Minibinder edits against a DUF1330 domain-containing protein

The target is a DUF1330 domain-containing protein from Alteromonadales.

Target sequence: MKCYVITNYSVDQNKLDEYLEYTKKATEITTKFGGRLLVASQENQVVEGHPENIIAVIEFDSKEQAQMWYTSEEYTAIKDLRTKVTIAGWLIFSDEFKL

Starting minibinder sequence: SLLSPEEVAEFLEKIIEKYKYSKNAMSLIFLIMVLFVFAVQYSDDEGLKAEIEELIEKIKKKKKKLAKREKEEEEEEEEE

Computed backbone of the complex, before any changes:
Amino acid sequence: MKCYVITNYSVDQNKLDEYLEYTKKATEITTKFGGRLLVASQENQVVEGHPENIIAVIEFDSKEQAQMWYTSEEYTAIKDLRTKVTIAGWLIFSDEFKL
Amino acid sequence: SLLSPEEVAEFLEKIIEKYKYSKNAMSLIFLIMVLFVFAVQYSDDEGLKAEIEELIEKIKKKKKKLAKREKEEEEEEEEE
């Protein structure tokens, strides 16, 4: 059963170089753990509500694999870099809807 | 699954077009992020990897230029 990591956030415009560094490292680590980046956008049409401007969605083969990625030594080492550059946001795991 | 050489070339052409007409630094960061994914996916193709890395460096230079201009414009607005 696939698991989706869904995140919505905004970035401090004064820290774009640090954000770029984070995205490079995060891409390498995510790929190592079998994550597939399905959505990465800063230009989203807001139909309802007040989301932050950036959406990302990562698909993993299982919730266990997503948990291994998120709690890995590699990703943990860059969580502080992500926190430094983001103003607001959230990250959730959501399982595939399958009956 | 991996794209064909023709699909990769077409995709890179689209990125180059977007890079040339982009007017803000965050848009360029998202183009570079897509290229990071490609660089990992095609890491065994030295020729393609070199092309991707060269394009990344070009976009980084423009990003720095746009980020500097955006910061200067913000400072001018605050002074007025």
């Amino acid at each position: 059963m696939k698991c989706y990591v869904i995140t919505n956030y905004s970035v401090d415009q004064n820290k774009l170089d640090e954000y770029l560094e984070y995205t490079k490292k995060a891409t390498e680590i995510t790929t190592k753990f079998g994550g597939r980046l399905l959505v990465a956008s800063q230009e989203n049409q807001v139909v309802e509500g007040h989301p932050e401007n950036i959406i990302a969605v990562i698909e993993f083969d299982s919730k266990e694999q997503a948990q291994m990625w998120y709690t890995s030594e590699e990703y943990t080492a860059i969580k502080d870099l992500r926190t430094k550059v983001t103003i607001a946001g959230w990250l959730i795991f959501s399982d595939e809807f399958k009956l | 699954s991996l794209l064909s050489p023709e699909e990769v070339a077409e995709f890179l052409e689209k990125i180059i077009e977007k890079y040339k007409y982009s007017k803000n630094a965050m848009s360029l960061i998202f183009l570079i992020m897509v290229l990071f994914v490609f660089a990992v996916q095609y890491s065994d193709d030295e020729g393609l990897k070199a092309e991707i890395e060269e394009l990344i460096e070009k976009i980084k230079k423009k990003k720095k230029k746009l980020a500097k201009r955006e910061k200067e414009e913000e400072e001018e607005e605050e002074e007025e």

All structures and binding effects described here are predicted by computation, and none has been measured.

What happens when the binder's second helix takes Ile29Val, Phe30Ile and Val34Gln together? Predicted binding is much weaker than for the starting design, which is the incumbent. Binder Phe30 lies against the target's strand residues Ala40, Ser41 and Ile54 and loop residue Gln42, but isoleucine reaches only Ala40 and Gln42. Val29 keeps target Tyr19 and loses Leu16. Gln34 adds a hydrogen bond to the backbone of target Ala40, and binder Val37 and Gln41 gain contacts with target Leu37 and Thr31, respectively. These gains apparently cannot offset the lost packing.

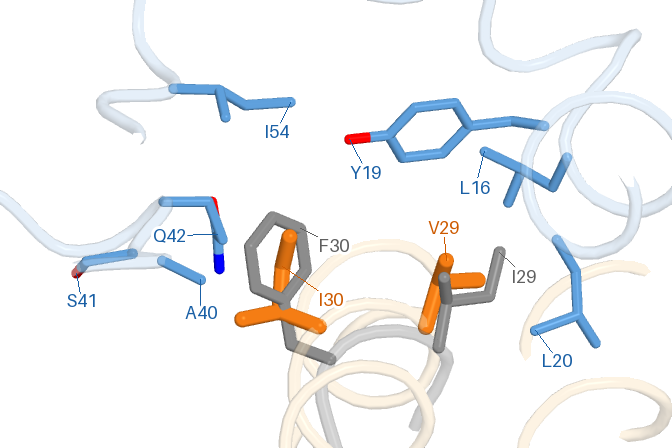
Phe30Ile and Ile29Val near target Leu16, Tyr19, Ala40, Gln42 and Ile54, with old side chains gray, new ones orange and target residues blue. The close-ups each come from a single predicted structure, whose polar contacts are dashed; the text counts only contacts that most of the models share.

How does the binder fare with Phe36Leu and Val40Ile in its second helix and Lys63Arg in its third? It ranks far lower. In the incumbent, Phe36 covers Leu20, Thr23, Lys24 and Thr27 along a target helix, Val40 meets target Thr31, and Lys63 forms a salt bridge with target Asp17 while touching Leu20. The variant cannot be placed reliably, so its contacts are unknown. Each edit preserves charge or hydrophobicity, which suggests that shape matters too.

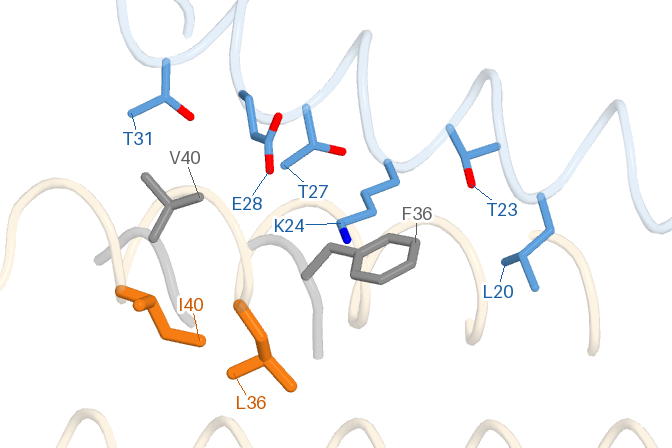
Phe36Leu and Val40Ile, laid onto the incumbent's pose, near target Leu20, Thr23, Lys24, Thr27 and Thr31.

What about Ala25Pro, Phe30Val and Phe36Met, all in the second helix? The calculation strongly disfavors them and yields no dependable complex. Binder Ala25 only grazes target Leu16, but proline there could distort the helix. Both phenylalanines also give up their broad rings, so any of the edits could be responsible.

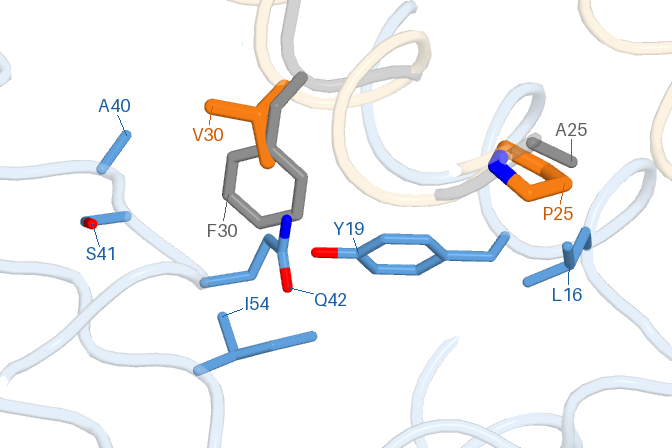
Phe30Val and Ala25Pro near target Leu16, Tyr19, Ala40, Ser41, Gln42 and Ile54.

What does Ser27Leu, in the same helix, do alone? It is predicted to diminish binding greatly. Binder Ser27 makes a hydrogen bond with target Gln42, which a leucine side chain cannot do. The variant's placement is uncertain, but a bulky hydrophobic group probably suits this polar loop poorly.

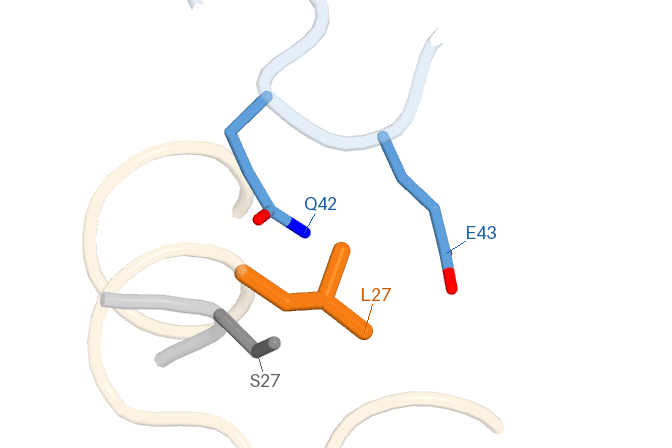
Ser27Leu beside target Gln42 and Glu43.

And Ile29Val by itself? Predicted binding is essentially unchanged, and the incumbent stays. The shorter side chain again lets go of target Leu16 while holding Tyr19, so that reach seems dispensable. By inference, the first variant's drop owes more to its other edits.

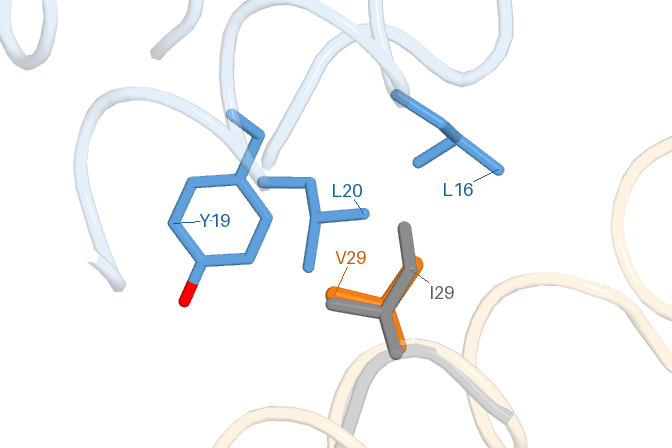
Ile29Val near target Leu16, Tyr19 and Leu20.

What is the effect of Phe30His alone? The variant is expected to be a weaker binder. Histidine retains target Ser41, Gln42 and Ile54, loses Ala40, and both touches and hydrogen-bonds to Tyr19. Binder Ser27 also gains a hydrogen bond to target Glu43, and binder Met33 reaches target Leu37 and Ala40. The added contacts do not account for the decline. A plausible reason is that burying a polar ring costs more than its hydrogen bond returns.

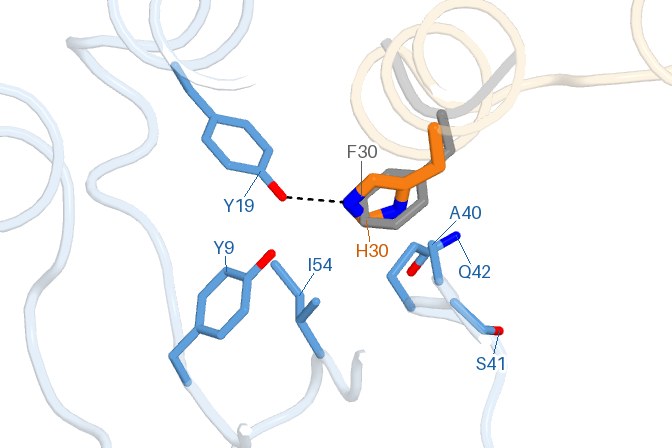
Phe30His among target Tyr9, Tyr19, Ala40, Ser41, Gln42 and Ile54.

Where do Ala25Gly, Phe30Tyr and Val40Ala leave the design? It falls far below the incumbent, with no trustworthy binding geometry. Glycine may loosen the binder's helix, tyrosine adds a hydroxyl at a site that phenylalanine already fills, and alanine offers less surface to target Thr31. Their separate effects cannot be told apart.

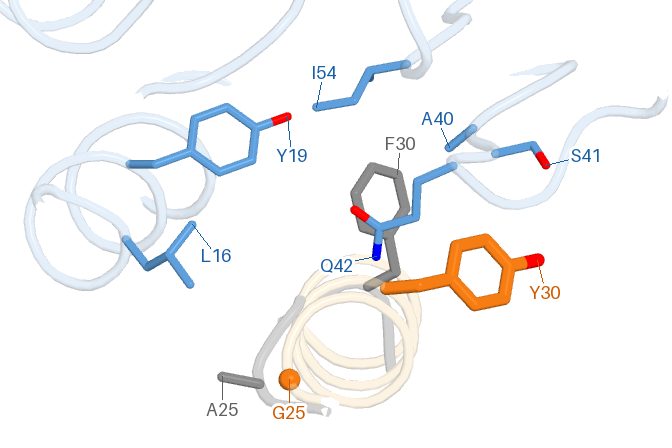
Phe30Tyr and Ala25Gly near target Leu16, Tyr19, Ala40, Ser41, Gln42 and Ile54.

What follows from combining Phe30Val, Met33Leu and Lys63Ser? Predicted binding drops sharply. Val30 no longer reaches target Ile54, Ser63 gives up both the Asp17 salt bridge and Leu20, and binder Ile29 slips off target Leu16. Leu33, in the second helix, keeps methionine's contact with target Thr23 and adds Leu37, which binder Val37 now touches too. The shortened side chains at 30 and 63 are the likelier causes, though neither is isolated.

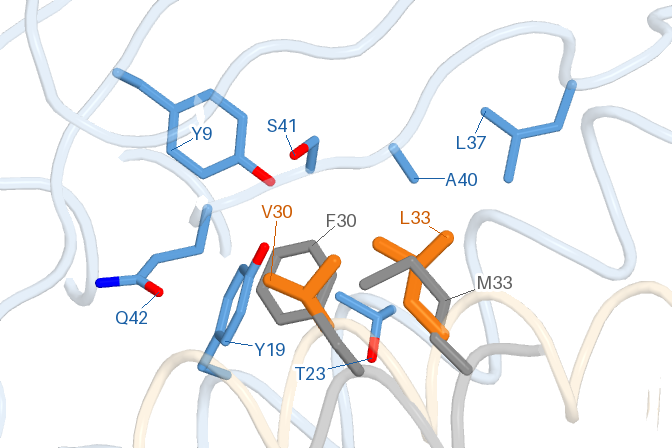
Phe30Val and Met33Leu near target Tyr19, Thr23, Leu37, Ala40, Ser41 and Gln42.

How does Ile29Pro compare with the incumbent? It is heavily disfavored by the calculation, which finds no convincing arrangement for the complex. Binder Ile29 rests against target Leu16 and Tyr19, yet valine is tolerated there. The trouble is therefore probably in the backbone, since proline lacks the amide hydrogen that a helix needs.

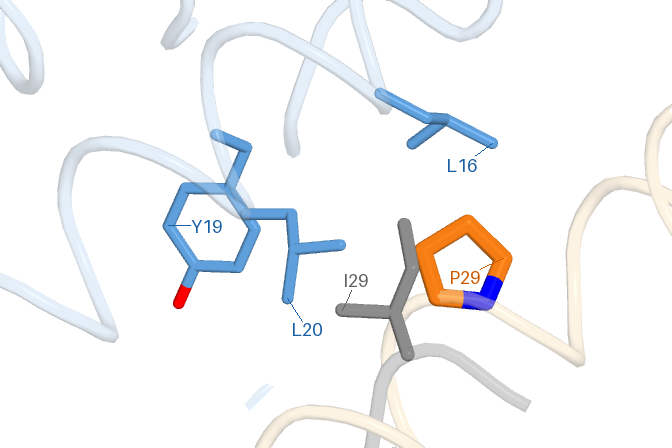
Ile29Pro near target Leu16, Tyr19 and Leu20.

What if Phe30Lys and Val37Trp in the second helix accompany Lys60Tyr in the third? The variant is expected to be a far weaker binder. In the incumbent, Val37 touches target Thr27 and Lys60 touches target Leu20. With no reliable model of the new complex, the causes are conjecture: lysine may bury a charge at position 30, and tryptophan may be too large for valine's space.

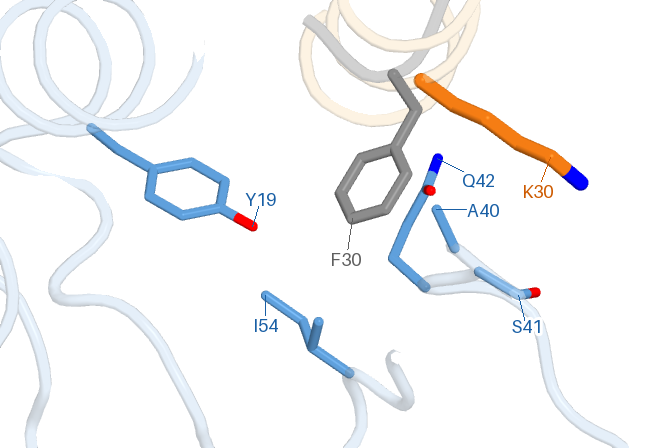
Phe30Lys near target Tyr19, Ala40, Ser41, Gln42 and Ile54.

What does Ser27Tyr do? Predicted binding is much weaker, and the binder's position is unresolved. Tyrosine has a hydroxyl, but holds it much farther from the backbone than serine does, probably out of place for target Gln42. Together with the leucine result, this suggests that position 27 has little room.

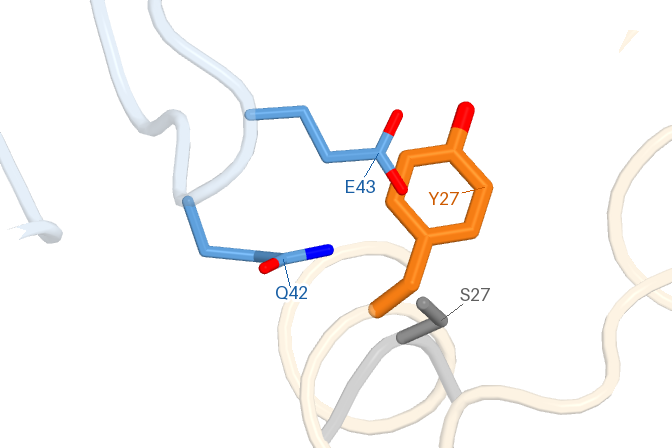
Ser27Tyr beside target Gln42 and Glu43.

How do Met26Ser, Phe30His and Phe36Tyr act together in the second helix? They are predicted to diminish binding severely, and leave no credible docked structure. Binder Met26 lies among target Val11, Leu16, Tyr19 and Gln42, a largely nonpolar patch that serine could hardly cover. All the edits make the binding face more polar. Histidine alone costs less, so the other edits probably add to the damage.

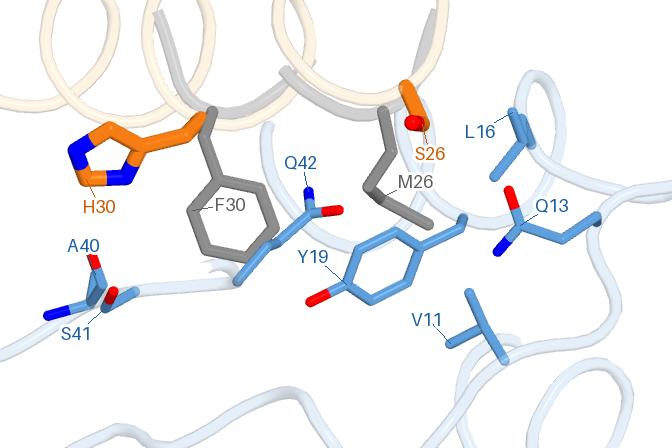
Phe30His and Met26Ser near target Val11, Leu16, Tyr19, Ala40, Ser41 and Gln42.

What comes of Met26Leu alone? Predicted binding is stronger, and this variant becomes the incumbent. Leucine keeps target Tyr19 and Gln42 but no longer reaches Val11 or Leu16, while binder Phe30 gains contact with Tyr19. The contacts alone do not explain the improvement. Leucine stays hydrophobic while being less flexible than methionine, and may let the neighboring ring settle more snugly.

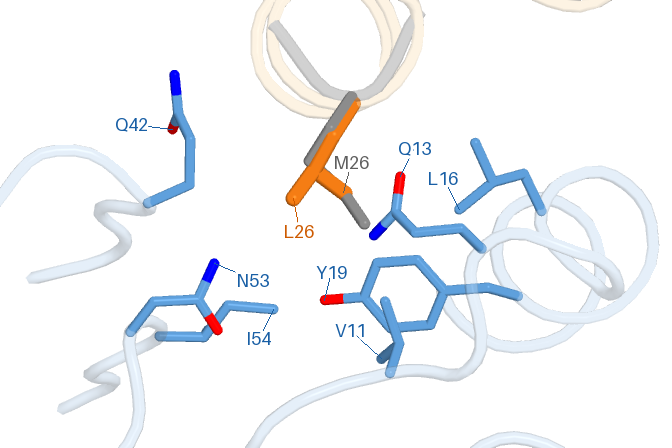
Met26Leu near target Val11, Leu16, Tyr19, Gln42 and Ile54.

With Leu26 in place, what do Ile16Lys, Phe30Val and Phe36Glu do? The variant ranks far lower. Binder position 16, in the first helix, has no steady contact with the target before or after. Val30 loses target Tyr19, Ser41 and Ile54. Glu36 hydrogen-bonds to target Thr23 and the backbone of Lys24 and still touches Lys24 and Thr27, but abandons Leu20. Binder Val37 gains target Leu37. The new polar bonds seem a poor trade for the aromatic packing.

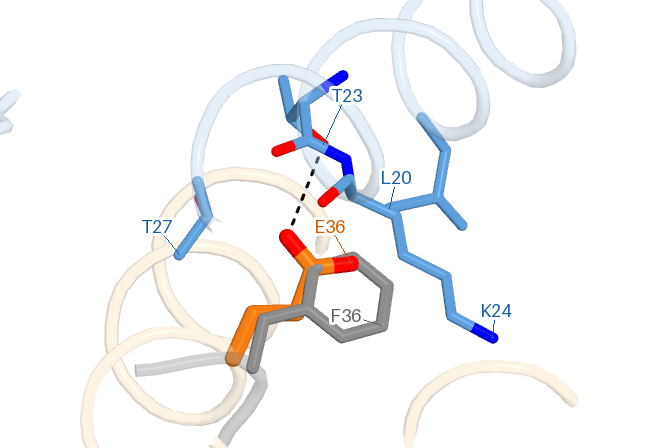
Phe36Glu near target Leu20, Thr23, Lys24 and Thr27.

How does the design respond to Met33Ala? It is expected to bind far more weakly. Where methionine leans on target Thr23, alanine only skims Thr23 and Thr27. The effect spreads: binder Phe30 loses target Tyr19, and binder Ser27 still touches target Gln42 but without its hydrogen bond. Bulk at position 33 appears to help seat the whole helix.

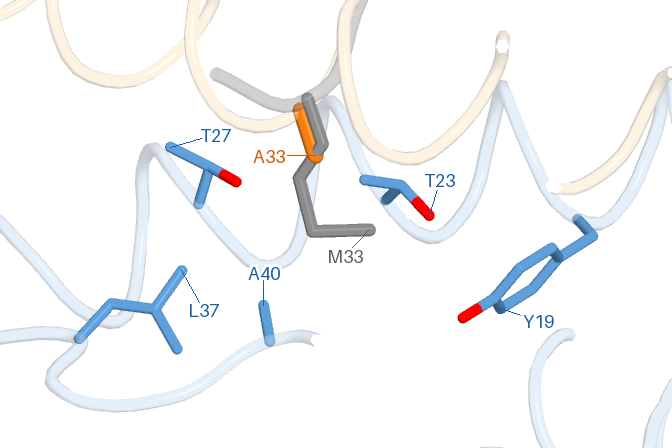
Met33Ala near target Tyr19, Thr23, Thr27, Leu37 and Ala40.

What is the result of Phe36Lys, Val37Ala and Val40Thr? The calculation strongly disfavors the variant and cannot settle how it binds. The original side chains form a hydrophobic strip along the target helix from Leu20 to Thr31. Making that strip charged, smaller and more polar probably erodes its packing, and Lys36 could also be repelled by target Lys24.

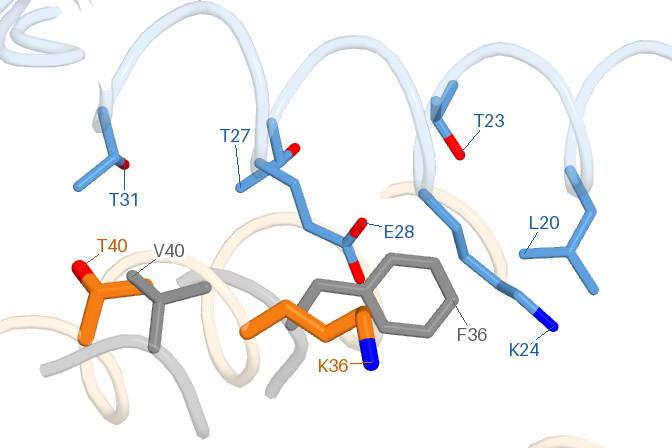
Phe36Lys and Val40Thr near target Leu20, Thr23, Lys24, Thr27 and Thr31.

What happens with Met33Phe, Val34Gln and Lys63Tyr? They are predicted to boost binding, and the variant replaces the incumbent. Phe33 keeps target Thr23 and extends to Leu37 and Ala40, bridging the target's helix and strand. Tyr63 trades the salt bridge for hydrogen bonds to target Asp17 and to the backbone of Leu16 and Asp17, and lies against both residues and Leu20. Binder Lys60 loses target Leu20, and position 34 has no lasting contact before or after. The new rings are the likely contributors, but neither is tested alone.

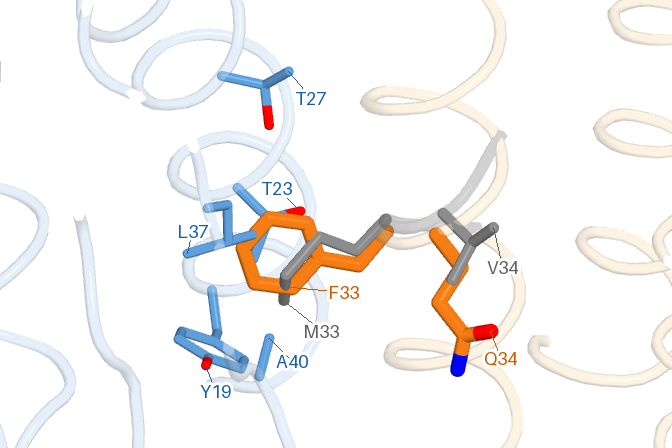
Met33Phe and Val34Gln near target Tyr19, Thr23, Thr27, Leu37 and Ala40.

This variant is the best overall, carrying Met26Leu, Met33Phe, Val34Gln and Lys63Tyr. It ranks far higher than the starting design, and its interface is predicted with confidence.

Final minibinder sequence: SLLSPEEVAEFLEKIIEKYKYSKNALSLIFLIFQLFVFAVQYSDDEGLKAEIEELIEKIKKKYKKLAKREKEEEEEEEEE

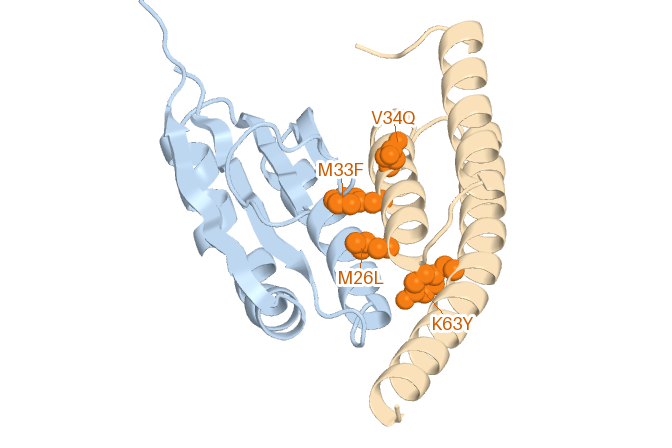
The final complex, with the target pale blue, the binder pale orange and the side chains that differ from the start as orange spheres.

The predictions favor a binder helix that lays a hydrophobic face along the target's Leu16 to Thr31 and across to its neighboring strands. On the binder, they favor leucine at 26, a small hydrogen-bonding serine at 27 for target Gln42, isoleucine or valine at 29, and phenylalanine at 30 spanning target Tyr19, Ala40, Ser41, Gln42 and Ile54. Position 33 appears to need bulk, and the best design pairs phenylalanine there with tyrosine at 63, beside target Leu16, Asp17 and Leu20. Ile32, Phe36 and Val40 complete the face against target Leu20 through Thr31. Phe36 looks worth keeping, although it is only ever replaced alongside other edits.

The predictions disfavor proline within the binding helix, large side chains at 27, alanine at 33, and smaller or more polar replacements for the rings at 30 and 36, even when these bring new hydrogen bonds.